Minibinder design against bacterial thioredoxin

The site on bacterial thioredoxin posed a mixed chemical problem. Built largely from loops, it set a tryptophan and other nonpolar side chains among charged residues and polar backbone, so a binder had to cover greasy surface while making up for the water it displaced. All structures and binding effects described here were computed, and none was measured.

Target sequence: MQDAPVCGQCGQEVLPPAPFSLTDASFERFIAKSELPVVVDFWAEWCGPCKMMAPQFAQAAKLLQGRAVLTKVETDANPQVSVRNRIRSIPTLALYRGGQEVKRQSGVMPAQELVRWIGV

Starting minibinder, 72 residues: QKYIKIERFFEVKGKKYKALFILDENLKVKGVEVSDENEEPGPGAFPPDDFPDEDLSDEVVEVIKEEIKKLQ

A model of the two together, with the target as the first chain:
């Protein structure tokens, strides 16, 4: 899972079809600047249910390319984002619109259910 | 990173549970995953000192806390 690629001409991030990572350094700026809804998967390496969620989240990213941006935050490596967003269990999926969180859901969700949950 | 997983089974009020304790290389508990007797996916994984009240009964939480003490 790599940092988001950037446009060579303008330096803006190119939105890939697969989920990409946000960090303590990039989270707030990315959420604030995105013109599309942003979905965040809060996860950790030790978390079994998070590993179950990952392929579903990746499939949803592919299905929603161009309509929503699916991202992820590794909570152990990004404690500031995790604390600020009050993450108490993982996986937690959070939906942002216009720079603001509009809803969240804890636990594993199949890709089709996730697409409906995002509502785009 | 390598994690050690320790599985424990217990019963509370006639219901059977499985708890999976995830420890780091220093044998500190990083998280706990709890399943019921059918091993259905639970609500997720929890830090060892922060359990959601609505997901687990107080009795189940106390069993898990006692197991964490034994593992530490």
């Amino acid at each position: 899972m790599q940092d988001a690629p950037v446009c060579g001409q303008c330096g803006q991030e190119v939105l890939p079809p697969a989920p990409f990572s946000l960090t303590d350094a990039s989270f707030e700026r990315f959420i604030a600047k995105s013109e599309l809804p942003v979905v965040v998967d809060f996860w950790a390496e030790w978390c079994g249910p998070c590993k179950m969620m990952a392929p579903q989240f990746a499939q949803a990213a592919k299905l929603l390319q161009g309509r929503a941006v699916l991202t992820k935050v590794e909570t152990d490596a990004n404690p500031q984002v995790s604390v600020r967003n009050r993450i108490r269990s993982i996986p937690t999926l959070a939906l942002y619109r216009g720079g603001q969180e509009v809803k969240r859901q804890s636990g594993v969700m199949p890709a089709q259910e996730l697409v409906r949950w995002i509502g785009v | 990173q390598k994690y050690i997983k320790i599985e424990r089974f217990f019963e509370v009020k006639g219901k059977k549970y499985k708890a999976l304790f995830i420890l780091d290389e220093n044998l500190k508990v990083k998280g706990v995953e709890v399943s019921d007797e059918n091993e259905e996916p639970g609500p997720g994984a929890f830090p060892p000192d922060d359990f959601p009240d609505e997901d687990l009964s107080d009795e189940v939480v106390e069993v898990i806390k006692e197991e964490i003490k034994k593992l530490q």

Each variant was made from the best design so far, the incumbent, and compared with it. Residues belong to the binder unless marked as the target's.

1. K30E and E33Q changed the third strand, where K30 lay against target W46 and formed a salt bridge with target D76, while E33 touched target P49 and hydrogen-bonded to the backbone of target G48. Predicted affinity went down. No reliable pose emerged. An acid facing target D76 was a plausible cause, though neither edit was isolated.

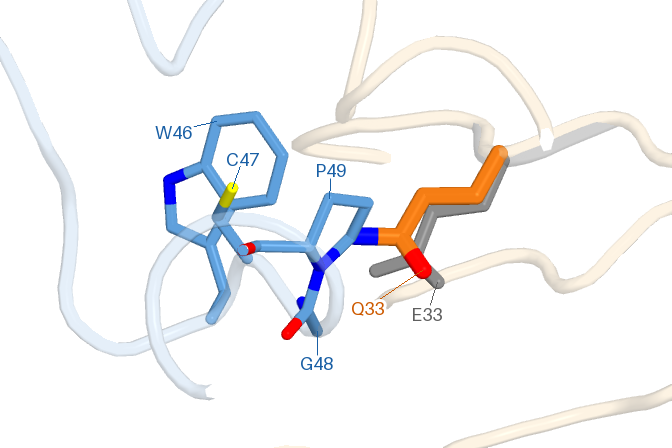
E33Q laid onto the earlier pose near target W46, G48 and P49, with the old side chain gray, the new one orange and target residues blue. These views use one predicted model apiece and draw its polar contacts as dashes; only those that persist from model to model count as bonds in the text.

2. K30Y replaced the salt-bridging lysine, and A45K replaced a loop alanine that touched target W46 and C47 and shared a backbone hydrogen bond with target I90. According to the model, the pair decreased binding. The binder could not be placed with confidence, and losing the salt bridge may have contributed.

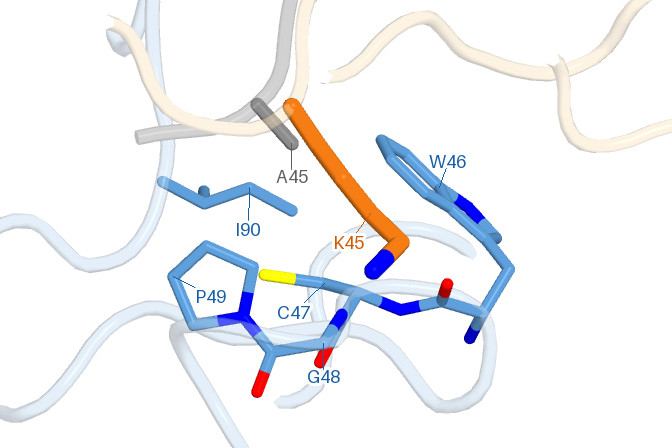
A45K laid onto the earlier pose, with target W46, C47 and I90.

3. K30R and E33D kept the charges facing target D76 and G48, respectively. Following these edits, the binder was expected to bind less tightly. Its position was uncertain, but the loss suggested that side-chain length or shape mattered at one or both sites.

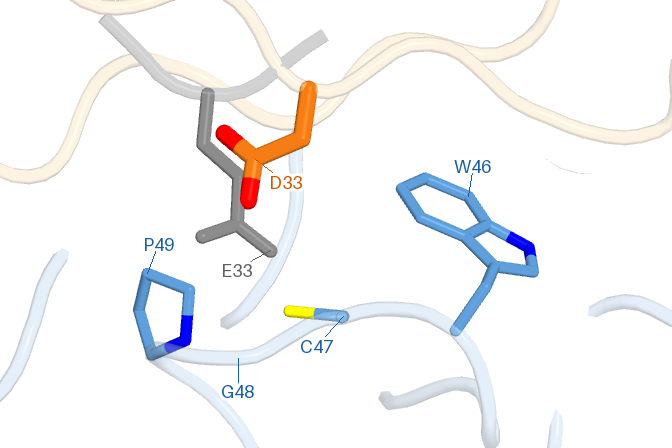
E33D with target W46, C47, G48 and P49.

4. I22L altered a second-strand contact with target W46, and P41A replaced a loop proline with no steady partner. The predicted result was a loss in binding relative to the incumbent. No dependable contacts were available, although leucine's different branching may have fitted poorly beside the tryptophan.

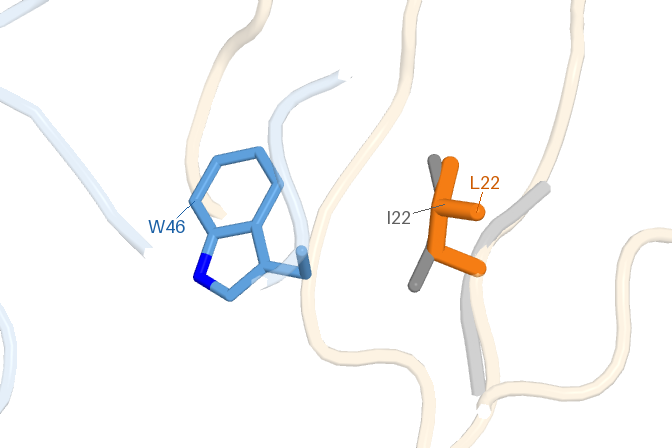
I22L beside target W46.

5. Y3R replaced a loop tyrosine resting on target E45 and W46, while P41G replaced the same unengaged proline. Computed affinity fell. The pose was unresolved, leaving a lost aromatic contact and a floppier loop as possible explanations.

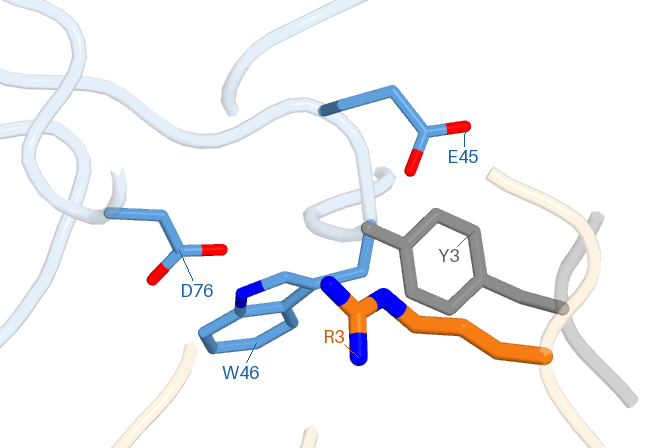
Y3R with target E45, W46 and D76.

6. E33Q changed the contact with target G48 and P49, and A45Y enlarged the alanine beside target W46, C47 and I90. In the model, binding was about the same, and the incumbent stayed. The pose shifted: Q33 kept only the hydrogen bond, Y45 lay on target S89, and G44 took over the backbone bond to target I90. F46 moved from target S89 to target W46 and T75, while K30 stopped packing against target W46 and Y3 left target E45. Gains and losses apparently balanced.

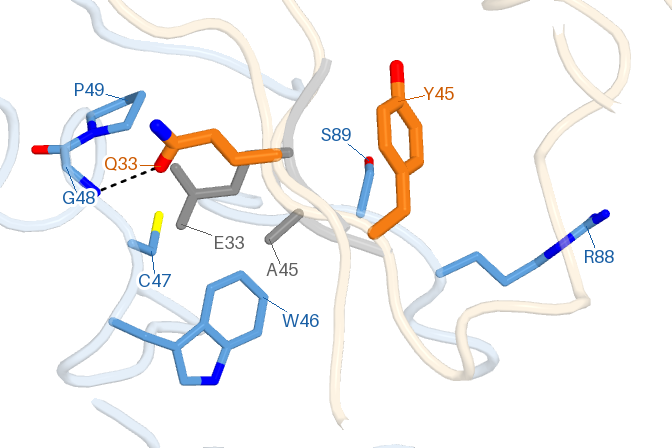
A45Y and E33Q, with the old binder laid onto the new pose, near target W46, G48 and S89.

7. K30A removed the side chain reaching target W46 and D76, and G31L enlarged a neighbouring glycine that grazed that tryptophan. With these edits, weaker binding was expected. No convincing pose was found; the missing salt bridge or crowding by leucine could each have been responsible.

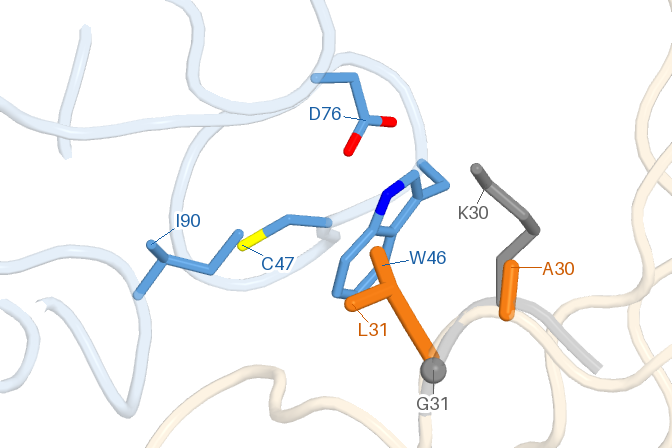
G31L and K30A laid onto the earlier pose, with target W46 and D76.

8. Y3H changed the ring on target E45 and W46, and D50N neutralized a loop residue salt-bridged to target R88. Predicted binding was roughly at parity, and neither edit was kept. H3 still met target W46 and N50 still met target R88, suggesting that the charge pair was dispensable.

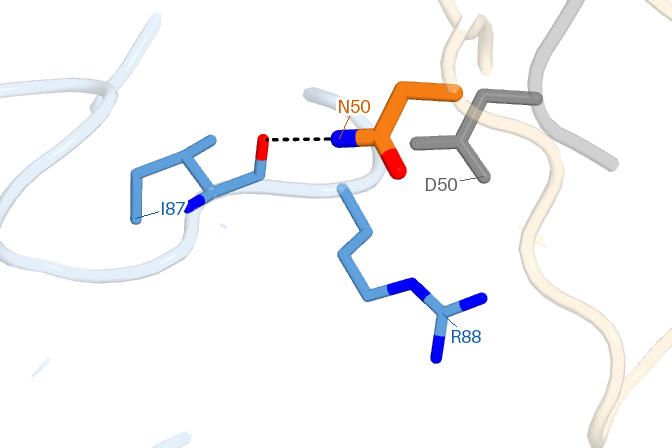
D50N with target I87 and R88.

9. P52F replaced a loop proline that only brushed target R88. Predicted affinity was essentially flat, so the incumbent remained. F52 found no lasting partner, and the salt bridge from D50 to target R88 disappeared, again at little apparent cost.

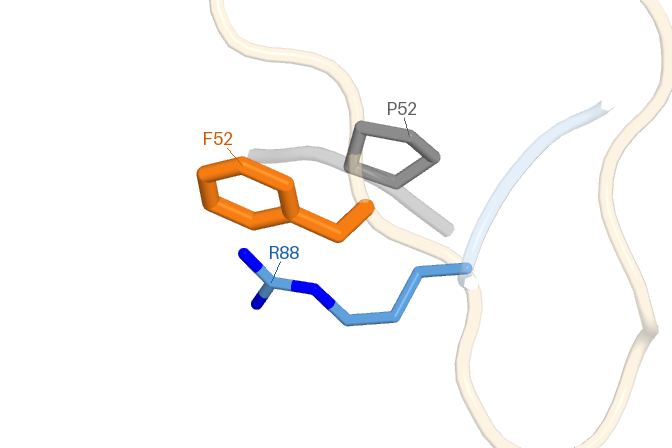
P52F with target R88.

10. E33K alone reversed the charge beside target G48 and P49. According to the model, it decreased binding. No trustworthy pose resulted. Those target residues began a helix, where exposed backbone amides generally favor a hydrogen-bond acceptor, so lysine was probably a poor match.

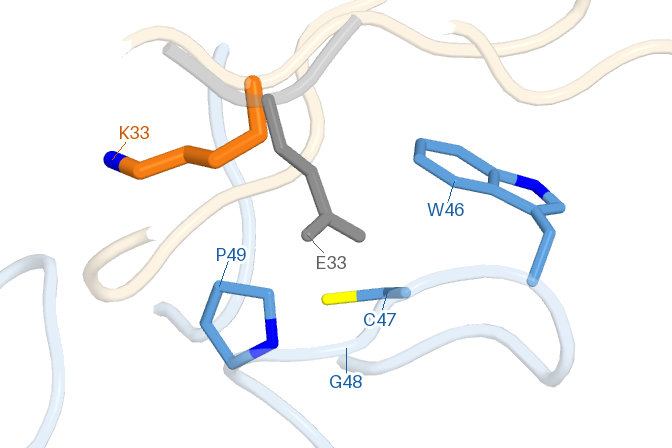
E33K laid onto the earlier pose, with target W46, G48 and P49.

11. I22V trimmed a contact with target W46, and P47E replaced a loop proline in marginal contact with target R88. Following these edits, the binder was predicted to bind more tightly, and it became the incumbent. V22 stayed on the tryptophan, while E47 had no steady partner. P41 gained target V108, P52 settled against target R88, and Y3 lost target E45. A better strand fit or a relaxed loop could have explained the gain.

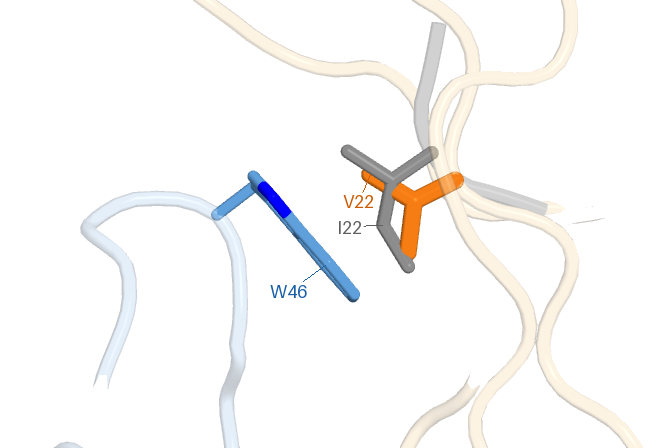
I22V beside target W46.

12. A45Y replaced the alanine touching target W46 and bonded to target I90, while F51V shrank a loop residue that skimmed target R88. The computed result was a gain in binding, and both edits were carried forward. Y45 lay on target S89, G44 took the backbone bond to target I90, K5 hydrogen-bonded to the backbone of target W46, and Y3 regained target E45. P41, F46 and P52 lost their respective contacts with target V108, S89 and R88. The altered backbone pairing may have helped, although it had brought no net gain in variant 6.

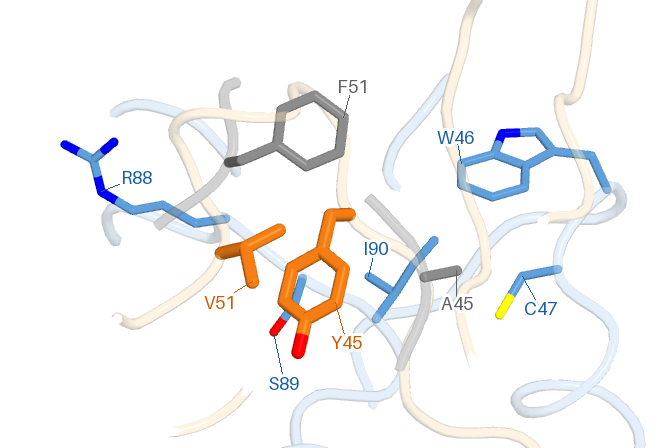
A45Y and F51V with target W46, R88, S89 and I90.

13. K5R, on the first strand, and G44S, in the loop, changed the residues bonded to the backbones of target W46 and I90, respectively. Predicted affinity went up, making this the incumbent. Both bonds survived, S44 added packing against target W46, and P43 added target G107, while Y3 left target E45. The extra packing may have outweighed placing R5 near the like charge of target K51, but the edits were not separated.

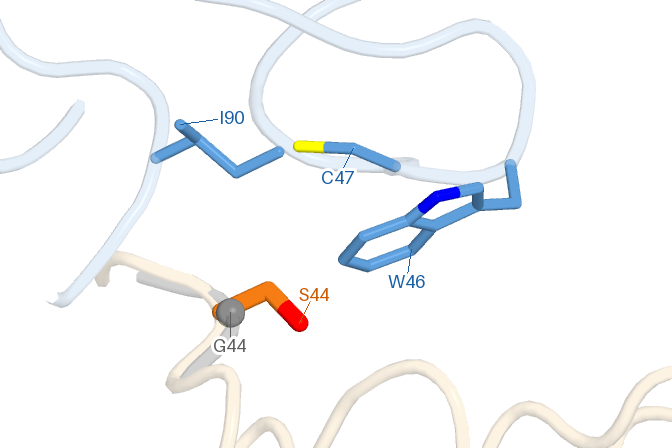
G44S with target W46, C47 and I90.

14. E33K was made again, now with E33 resting on target P49 without its earlier hydrogen bond. In the model, it decreased binding greatly. The binder had no reliable placement, and the result again suggested that positive charge was unwelcome at the start of the target helix.

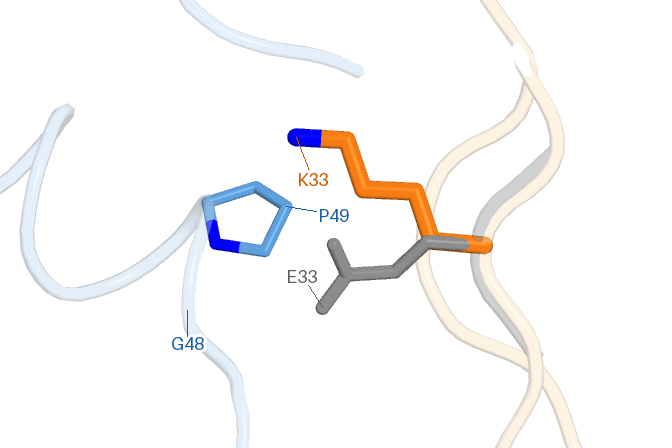
E33K laid onto the earlier pose, with target G48 and P49.

15. P41F replaced the loop proline, which by then touched target M52. After this edit, tighter binding was expected, and the variant became the incumbent. F41 made no steady target contact, so the contacts did not explain the gain.

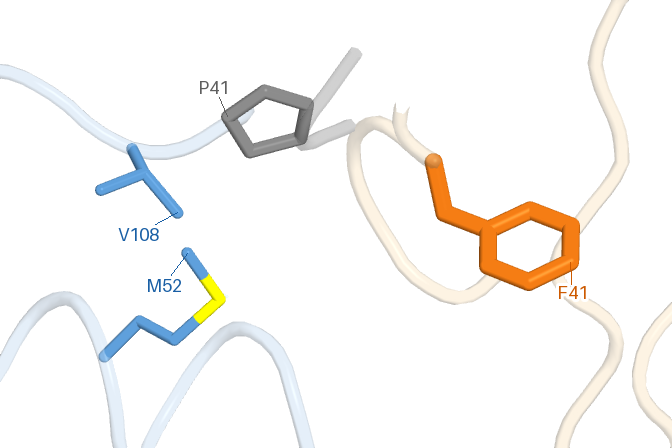
P41F with target M52 and V108.

16. G31Y enlarged the glycine at the edge of target W46. F46L replaced a ring that contacted target W46, I87, R88 and I90, at a position also backbone-bonded to target R88. The predicted result was a large loss in binding. No credible pose remained. Crowding at position 31, poorer filling at position 46, or both could have caused it.

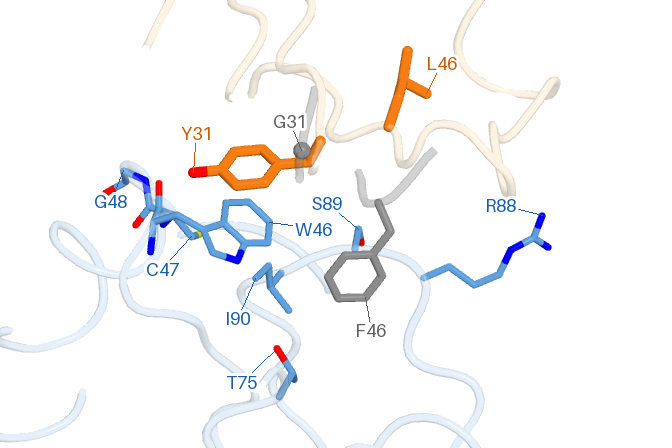
F46L and G31Y laid onto the earlier pose, with target W46, R88 and I90.

17. Y3F removed the hydroxyl from a ring on target W46, and E33R reversed the charge beside target P49. Computed affinity dropped sharply. F3 touched target E45 and W46, R33 scarcely reached target P49, and D50 lost its salt bridge to target R88. Given the E33K results, arginine was the likelier cause, though it was not tested alone.

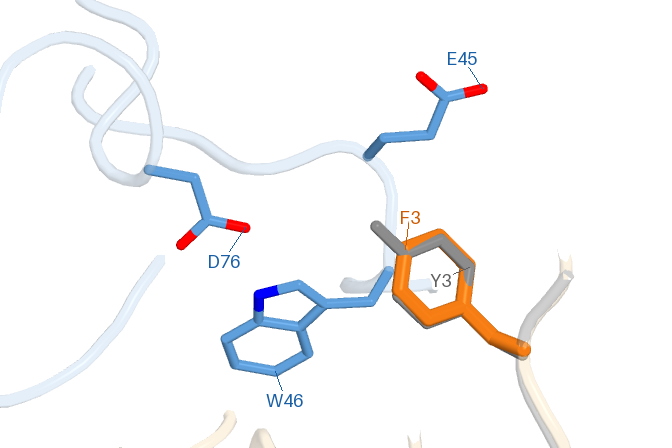
Y3F with target E45, W46 and D76.

18. V22L lengthened the strand residue lying against target W46. According to the model, it decreased binding greatly. L22 still touched the tryptophan, so the contacts alone gave no explanation. Together with variant 4, the result suggested that a beta-branched side chain better suited this strand and the space beside the ring.

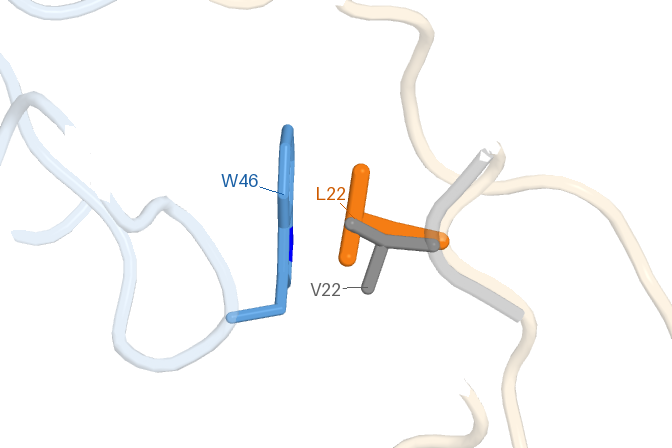
V22L beside target W46.

The best design was variant 15, carrying K5R, I22V, P41F, G44S, A45Y, P47E and F51V. It was predicted to bind far better than the start, with a confidently modelled interface.

Final sequence: QKYIRIERFFEVKGKKYKALFVLDENLKVKGVEVSDENEEFGPSYFEPDDVPDEDLSDEVVEVIKEEIKKLQ

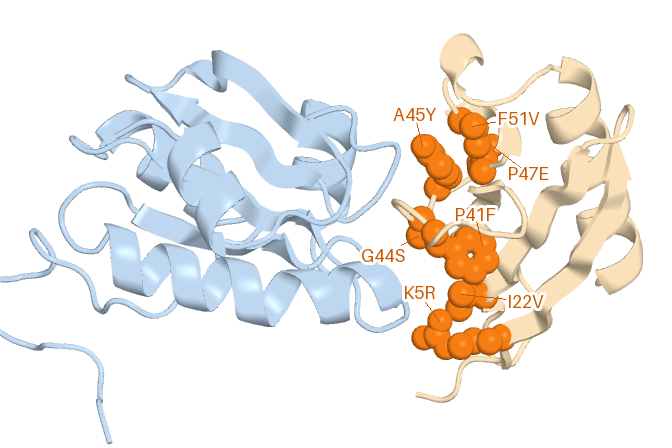
The final complex, with the target pale blue, the binder pale orange and side chains that differ from the start as orange spheres.

The predictions favored surrounding target W46 with Y3, V22, K30, S44 and F46. Position 22 did best with a compact, beta-branched side chain. Lysine at 30 offered both a hydrocarbon stem for the ring and a charge for target D76. Every variant that changed K30, G31 or F46 lost predicted affinity, although each carried a second edit, so lysine, glycine and phenylalanine remained the cautious choices there.

The favored interface also engaged the target's backbone, with R5 bonded to target W46, S44 to target I90, and F46 and D49 to target R88. P43 and Y45 covered target S89, with the proline extending to target S106 and G107. Phenylalanine was preferred to proline at 41 for no evident interface reason, while the D50 salt bridge appeared optional in the starting design. Beside target G48 and P49, the predictions favored glutamate at 33 and tolerated glutamine in one pairing. The clearest things to avoid were positive charge at 33 and leucine at 22.